Designing a minibinder for an Eggerthella protein kinase

The target is a protein kinase from Eggerthella, possibly a single domain of it.

Target sequence: MSDFKEIAVRNRQNGVSGEQTGRDLFALSPNGPLEDVVEALAFAGFPPRDTIMGATQYSTSLYPGESEYTHRQVIIDKMKAVGYPANEVDDAVADIWRG

Starting binder: MSEEERFDRALERLAEEVERMSEEEALRALVEILRRFGRDEEADELERAWEEAPGARSRFKRFLAGLGDFSREFREIAIDNFINYMEEAAAQ

Predicted structure:
Amino acid sequence: MSDFKEIAVRNRQNGVSGEQTGRDLFALSPNGPLEDVVEALAFAGFPPRDTIMGATQYSTSLYPGESEYTHRQVIIDKMKAVGYPANEVDDAVADIWRG
Amino acid sequence: MSEEERFDRALERLAEEVERMSEEEALRALVEILRRFGRDEEADELERAWEEAPGARSRFKRFLAGLGDFSREFREIAIDNFINYMEEAAAQ
Repeated sequence: MSDFKEIAVRNRQNGVSGEQTGRDLFALSPNGPLEDVVEALAFAGFPPRDTIMGATQYSTSLYPGESEYTHRQVIIDKMKAVGYPANEVDDAVADIWRG
Repeated sequence: MSEEERFDRALERLAEEVERMSEEEALRALVEILRRFGRDEEADELERAWEEAPGARSRFKRFLAGLGDFSREFREIAIDNFINYMEEAAAQ
């Protein structure tokens, strides 16, 4: 749990994207839960798009063979619970999953 | 006790208490700690970003509560990262 935050904080400082951070977290610990990934990306200061992309990358690795849409509501709900403004989450979702 | 250790303990204490504060009370508490320990430039940046990025305010208490989970060396990095996030949000 704190290992996720430490990696995310260092990656954010070094300019590593949220998506690549999601890959790095899975390489460290492939056991979830997905909510801890969202928490760590948020704590590290990633903007909403980066957090969505990183959590989605982790989710896809954690649940191979499942649709990427299966777990998207868990990501959205956790992002709002950790304080990302709902309009910013909704806008980022529309941008990323519109096309 | 060293000055650095006093700073770290003040942040740990804030992290433990922040749940019972409003967001504005939490801001004032962090600003006071930063200024007490000579970090006036960071305090000024935080206050400016707070005023300019109201959308970032909802994450503030959760961020502060999480500082208690960190080793000393990561707390300063995490604070700088969060200020940068707020500044980026304000630029939008």

All structures and binding outcomes here are computed predictions, not measurements.

1. The binder's E73, in helix 5, forms a salt bridge with the target's R10. What does E73Y do to binding? Prediction: It greatly weakens binding relative to the starting design. The variant cannot be placed on the target with any certainty. Tyrosine is bulky and neutral, so the likely cause is the loss of a negative charge facing the arginine. The starting design remains the current lead.

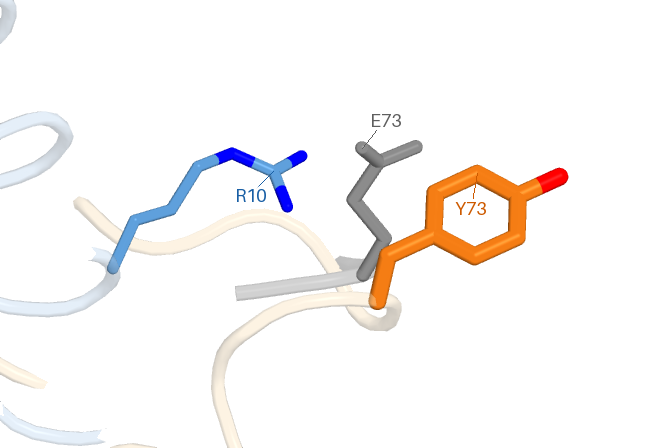
E73Y overlaid on the starting pose, with the old side chain in gray, the new one in orange and the target's R10 in blue. Only one of the repeated predictions is pictured each time, with dashes for its possible hydrogen bonds; only those that persist from model to model count as bonds in the text.

2. Next door, the binder's R72 has no consistent contact with the target. If you try R72Q, what outcome for binding would you anticipate? Prediction: A decline. No reliable bound arrangement emerges, and the substitution is dropped. Direct contacts don't explain this, though the arginine may help organize the binder near the start of helix 5.

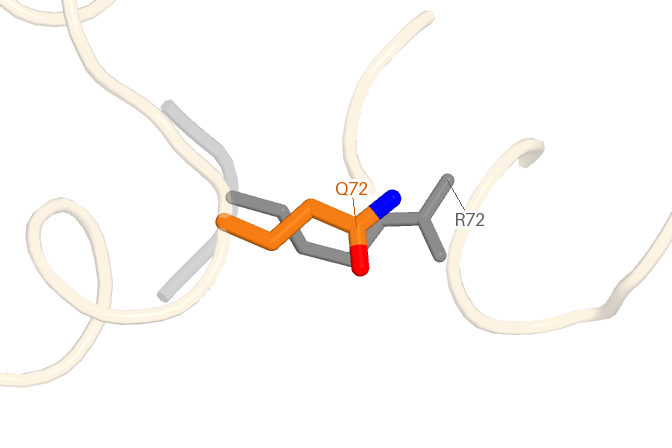
R72Q, with no target residue close enough to draw.

3. E45R reverses a charge in the binder's helix 3, where the glutamate makes no lasting contact with the target. Is this variant a weaker or stronger partner? Prediction: Stronger, it appears. The arginine doesn't engage the target either, so the effect is presumably indirect, perhaps a better balance of charge on a glutamate-rich helix. The E45R design becomes the current lead.

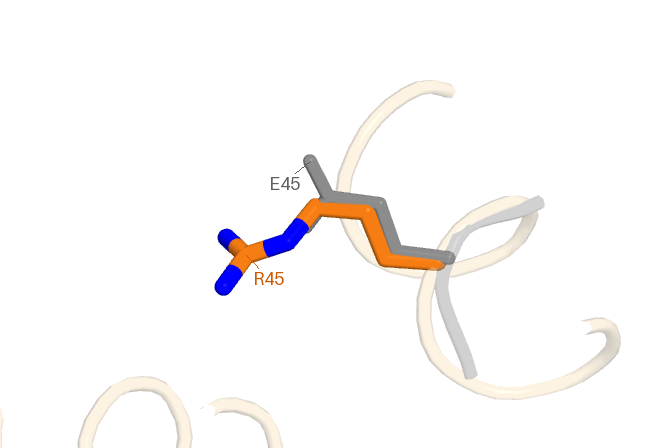
E45R, with no target residue in range.

4. The binder's E42, also in helix 3, likewise has no regular partner on the target. Should you prioritize E42L when choosing which binders to make? Prediction: Yes, prioritize it; binding rises sharply. Leucine picks up no steady contact, so the interface offers no explanation. It favors helices and might improve the binder's own packing. The current lead now carries E42L/E45R.

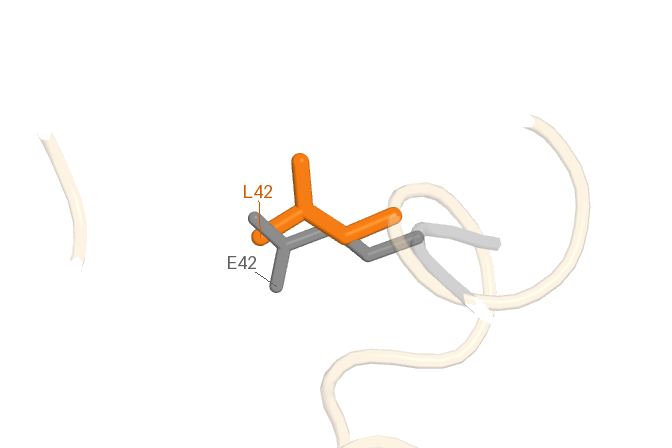
E42L, with no target residue near enough to show.

5. In helix 5, the binder's F74 rests against the target's E6 and R10. What's F74P likely to do to binding? Prediction: Likely diminish it, and by a lot. Proline only grazes R10, and the binder's F70 also loses its contact with the target's E6. Proline offers less surface and lacks the backbone NH used in helical hydrogen bonds, so it probably distorts this stretch. F74 stays.

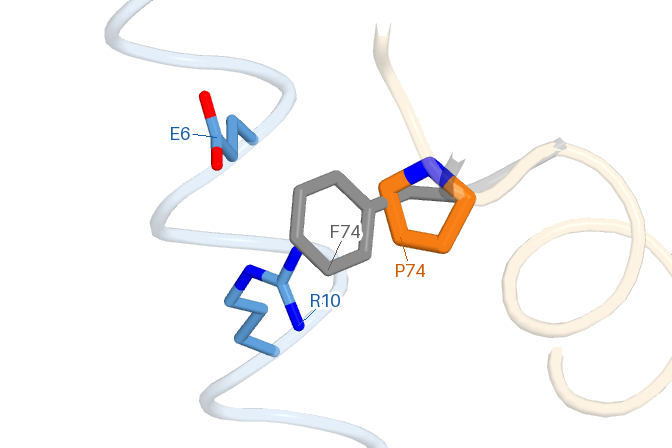
F74P beside the target's E6 and R10.

6. Further along helix 5, the binder's N81 hydrogen bonds to the target backbone at V9 and A44 and lies against R12. What does N81K do to binding? Prediction: It weakens binding severely. The model finds no dependable way to seat this design. Asparagine's compact amide bridges two parts of the target, while lysine is probably too long and brings a positive charge close to R12. The lead keeps N81.

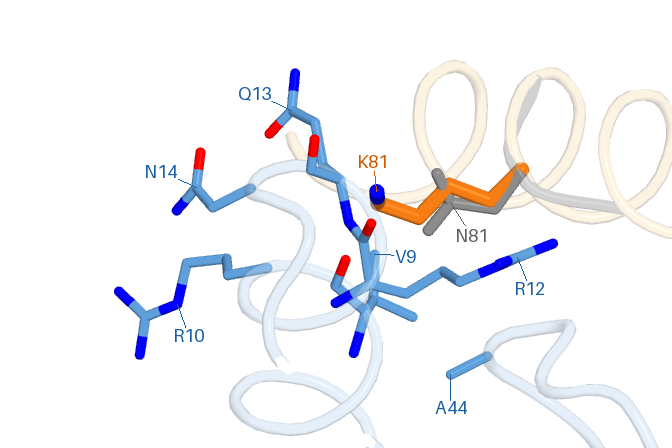
N81K overlaid on the earlier pose, among the target's V9, R10, R12, Q13, N14 and A44.

7. Near the end of helix 5, the binder's E88 makes a salt bridge with the target's R12. If you try E88R, what would you expect for binding? Prediction: A steep decline. The binder's position on the target becomes uncertain, plausibly because an attractive pair has turned into two arginines that repel each other. The current lead is unchanged.

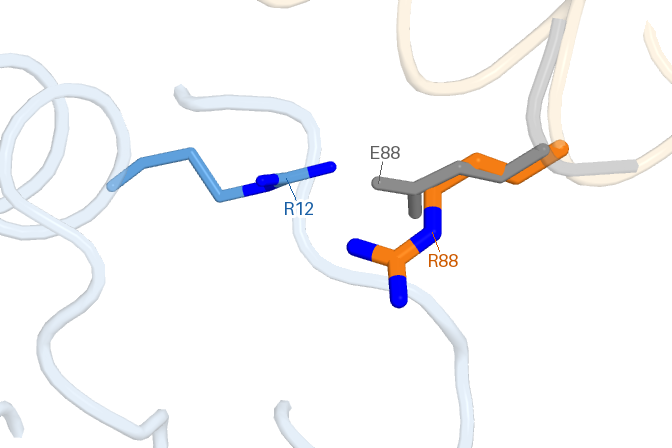
The binder's E88R substitution and the target's R12.

8. The binder's F70, in the loop between helices 4 and 5, touches the target's K5, E6, V9 and F43. Is the F70V variant a weaker or stronger partner? Prediction: Stronger, it seems. Valine gives up V9 but keeps the others. Meanwhile the binder's D69 settles against the target's K5, and its S71 gains backbone and side-chain hydrogen bonds to the target's E6. The smaller hydrophobic group may let the loop sit closer. The current lead becomes E42L/E45R/F70V.

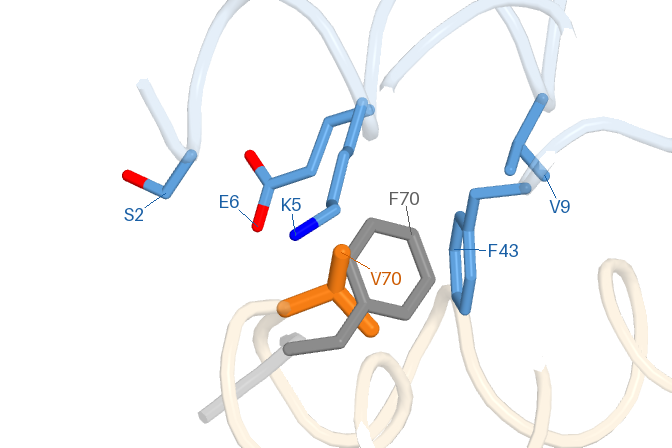
F70V with the target's S2, K5, E6, V9 and F43.

9. The binder's new V70 nestles among the target's K5, E6 and F43. What's V70K likely to do to binding? Prediction: Likely reduce it drastically. Lysine merely brushes the target's S2. The binder's S71 loses its backbone hydrogen bond to the target's E6, and the binder's E73 ends up near that same negative residue. Further away, binder S58 stops resting on target G83. A long, charged side chain seems a poor match for the nonpolar surface at F43, and V70 is retained.

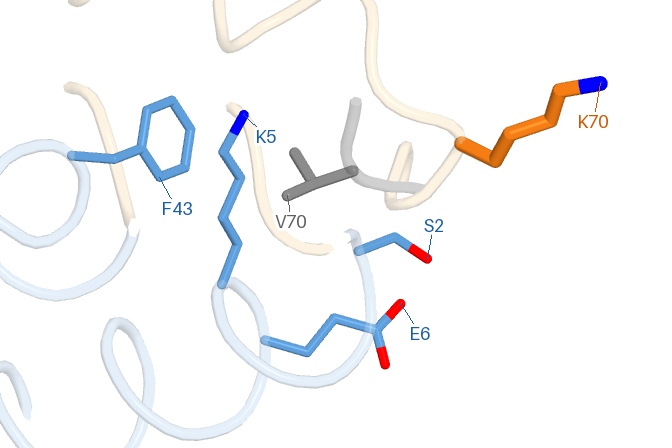
V70K with the target's S2, K5, E6 and F43.

10. In helix 4, the binder's S58 sits against the target's G83 and hydrogen bonds to its backbone. Should S58R be a priority to make? Prediction: No particular reason; binding is about the same. Arginine only skims G83, and the binder's R59 loses its hydrogen bond to the target's F46 backbone. These contacts appear to be dispensable, but with no gain the lead keeps serine.

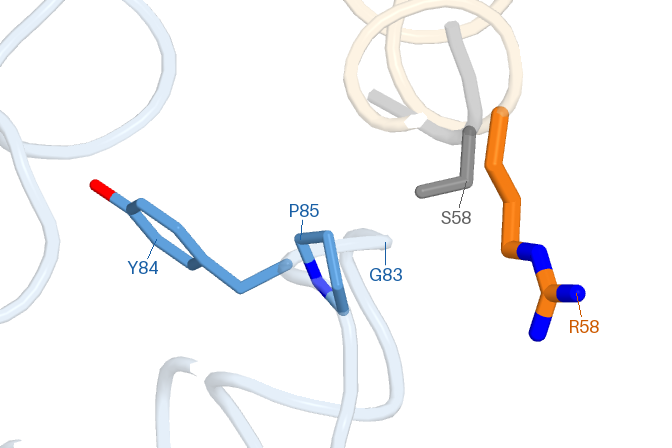
S58R near the target's G83, Y84 and P85.

11. The binder's Y85, in helix 5, covers G45 and P47 in a target loop. What does Y85L do to binding? Prediction: Nothing notable; binding holds steady. Leucine covers the same residues, suggesting that this patch takes a nonpolar surface without needing a ring or hydroxyl. The substitution is not carried forward.

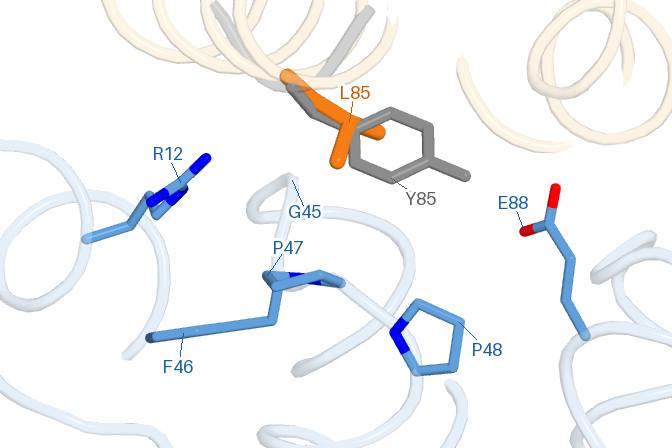
Y85L with the target's R12, G45, F46, P47, P48 and E88.

12. The binder's G66, in helix 4, makes only glancing contact with the target's K5 and F43. If you try G66N, what outcome would you anticipate? Prediction: Essentially no change in binding. Asparagine leans on both residues and adds a hydrogen bond to the target's E39. The cost of stripping water from these polar groups may cancel the benefit of the extra contacts. Glycine stays.

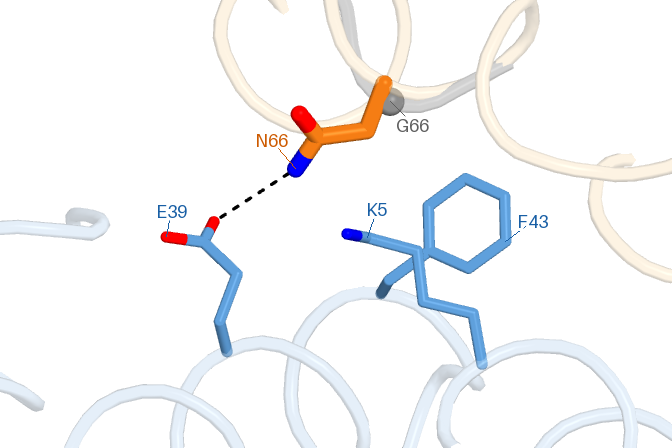
G66N with the target's K5, E39 and F43.

13. Back in helix 5, the current lead's F74 lies across the target's E6, V9 and R10. Is the F74L variant a weaker or stronger partner? Prediction: Apparently neither. Leucine preserves those contacts, while binder D69 gains a backbone hydrogen bond with target S2, and binder S71 meets target M1. Taken with F74P, this suggests that the site needs a helix-friendly hydrophobic residue, aromatic or not. The lead retains F74.

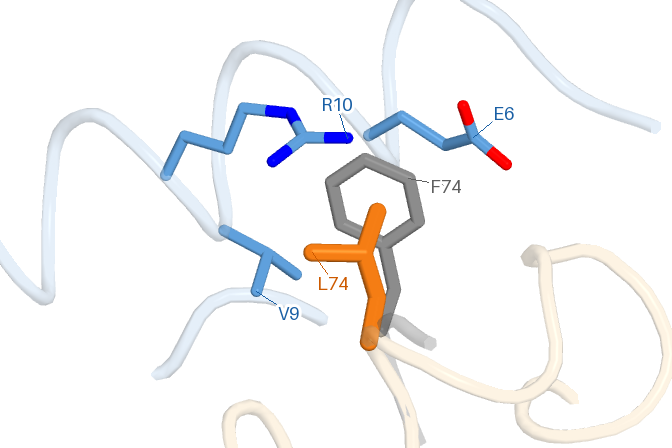
F74L beside the target's E6, V9 and R10.

14. The binder's N84, in helix 5, scarcely reaches the target's R12. Should you move N84W up the queue? Prediction: No particular reason; binding is essentially unchanged. Tryptophan does lie against R12, as aromatic rings often do with arginine, but the contact may be too exposed to add much. The current lead stands.

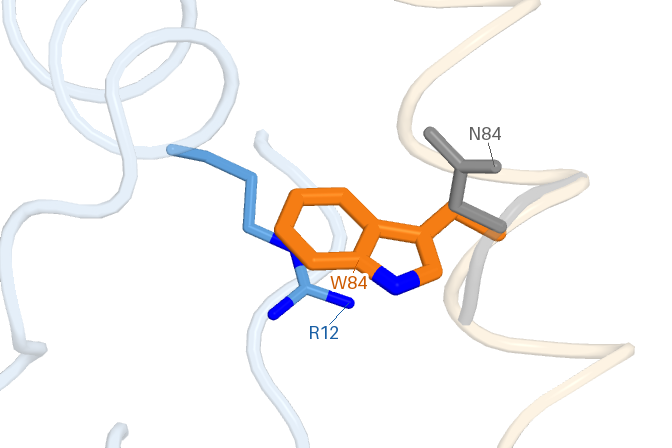
N84W next to the target's R12.

15. V70A trims the binder's loop valine, which contacts the target's K5, E6 and F43. What's it likely to do to binding? Prediction: Likely diminish it. Alanine reaches only F43. Binder D69 no longer rests against target K5, and binder S71 loses its backbone hydrogen bond to target E6. A lone methyl group is probably too small to hold the loop in place, so valine stays.

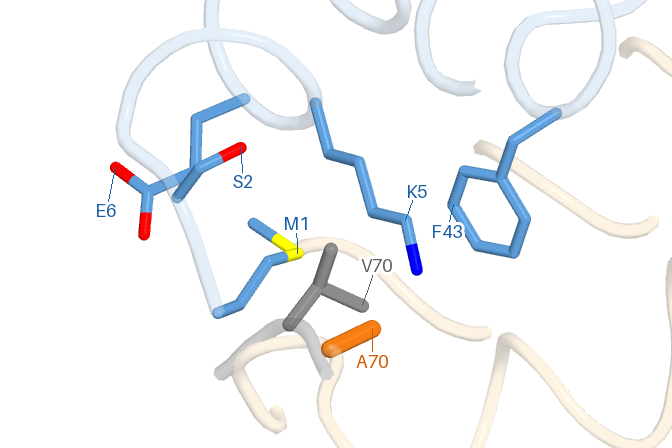
V70A with the target's M1, S2, K5, E6 and F43.

16. V70W enlarges the same binder side chain, where valine meets the target's K5, E6 and F43. What does it do to binding? Prediction: It weakens binding greatly. Tryptophan keeps those contacts and adds the target's V9, but the binder loses D69's packing against K5, S71's backbone hydrogen bond to E6 and N81's hydrogen bond to the target's A44 backbone. The large ring seems to wedge its neighbors away from the target, and the substitution is set aside.

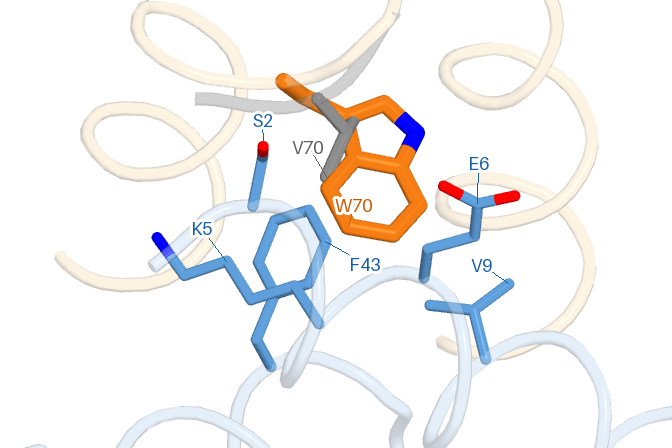
V70W with the target's S2, K5, E6, V9 and F43.

The best design overall is E42L/E45R/F70V. Its interface is modelled with confidence, and it is predicted to bind far better than the starting design.

Final binder: MSEEERFDRALERLAEEVERMSEEEALRALVEILRRFGRDELADRLERAWEEAPGARSRFKRFLAGLGDVSREFREIAIDNFINYMEEAAAQ

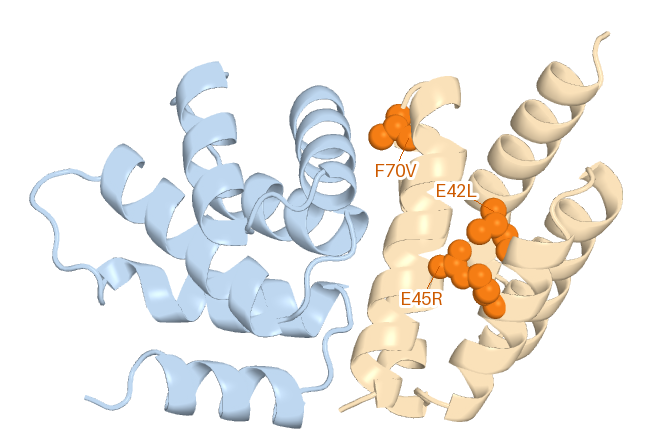
The final complex, with the target in pale blue, the binder in pale orange and the side chains of E42L/E45R/F70V as orange spheres.

So what does this target want from a binder? Along helix 5, the predictions favor glutamates at 73 and 88, near the target's R10 and R12, although the salt bridge from 73 is not among the final model's contacts. They also favor asparagine at 81 to reach the target backbone, and a sizeable hydrophobic residue at 74. Leucine serves about as well as the aromatic residue at both 74 and 85.

At binder position 70, valine is the best of the residues tried, apparently because it fills the space by the target's K5, E6 and F43 while leaving room for neighboring hydrogen bonds. The binder's F63, L67 and A78 also contact F43, and its R62 and D69 form salt bridges with the target's E39 and K5, but no design tests those positions. Away from the interface, the predictions prefer L42, R45 and R72, for reasons the contacts don't reveal.

The predictions argue against proline at 74, tyrosine at 73, a positive charge at 70, 81 or 88, and a very small or very bulky residue at 70. Extra contacts at 66 and 84 bring no computed gain, so judge a substitution by how the whole interface responds as well as by what the new side chain touches.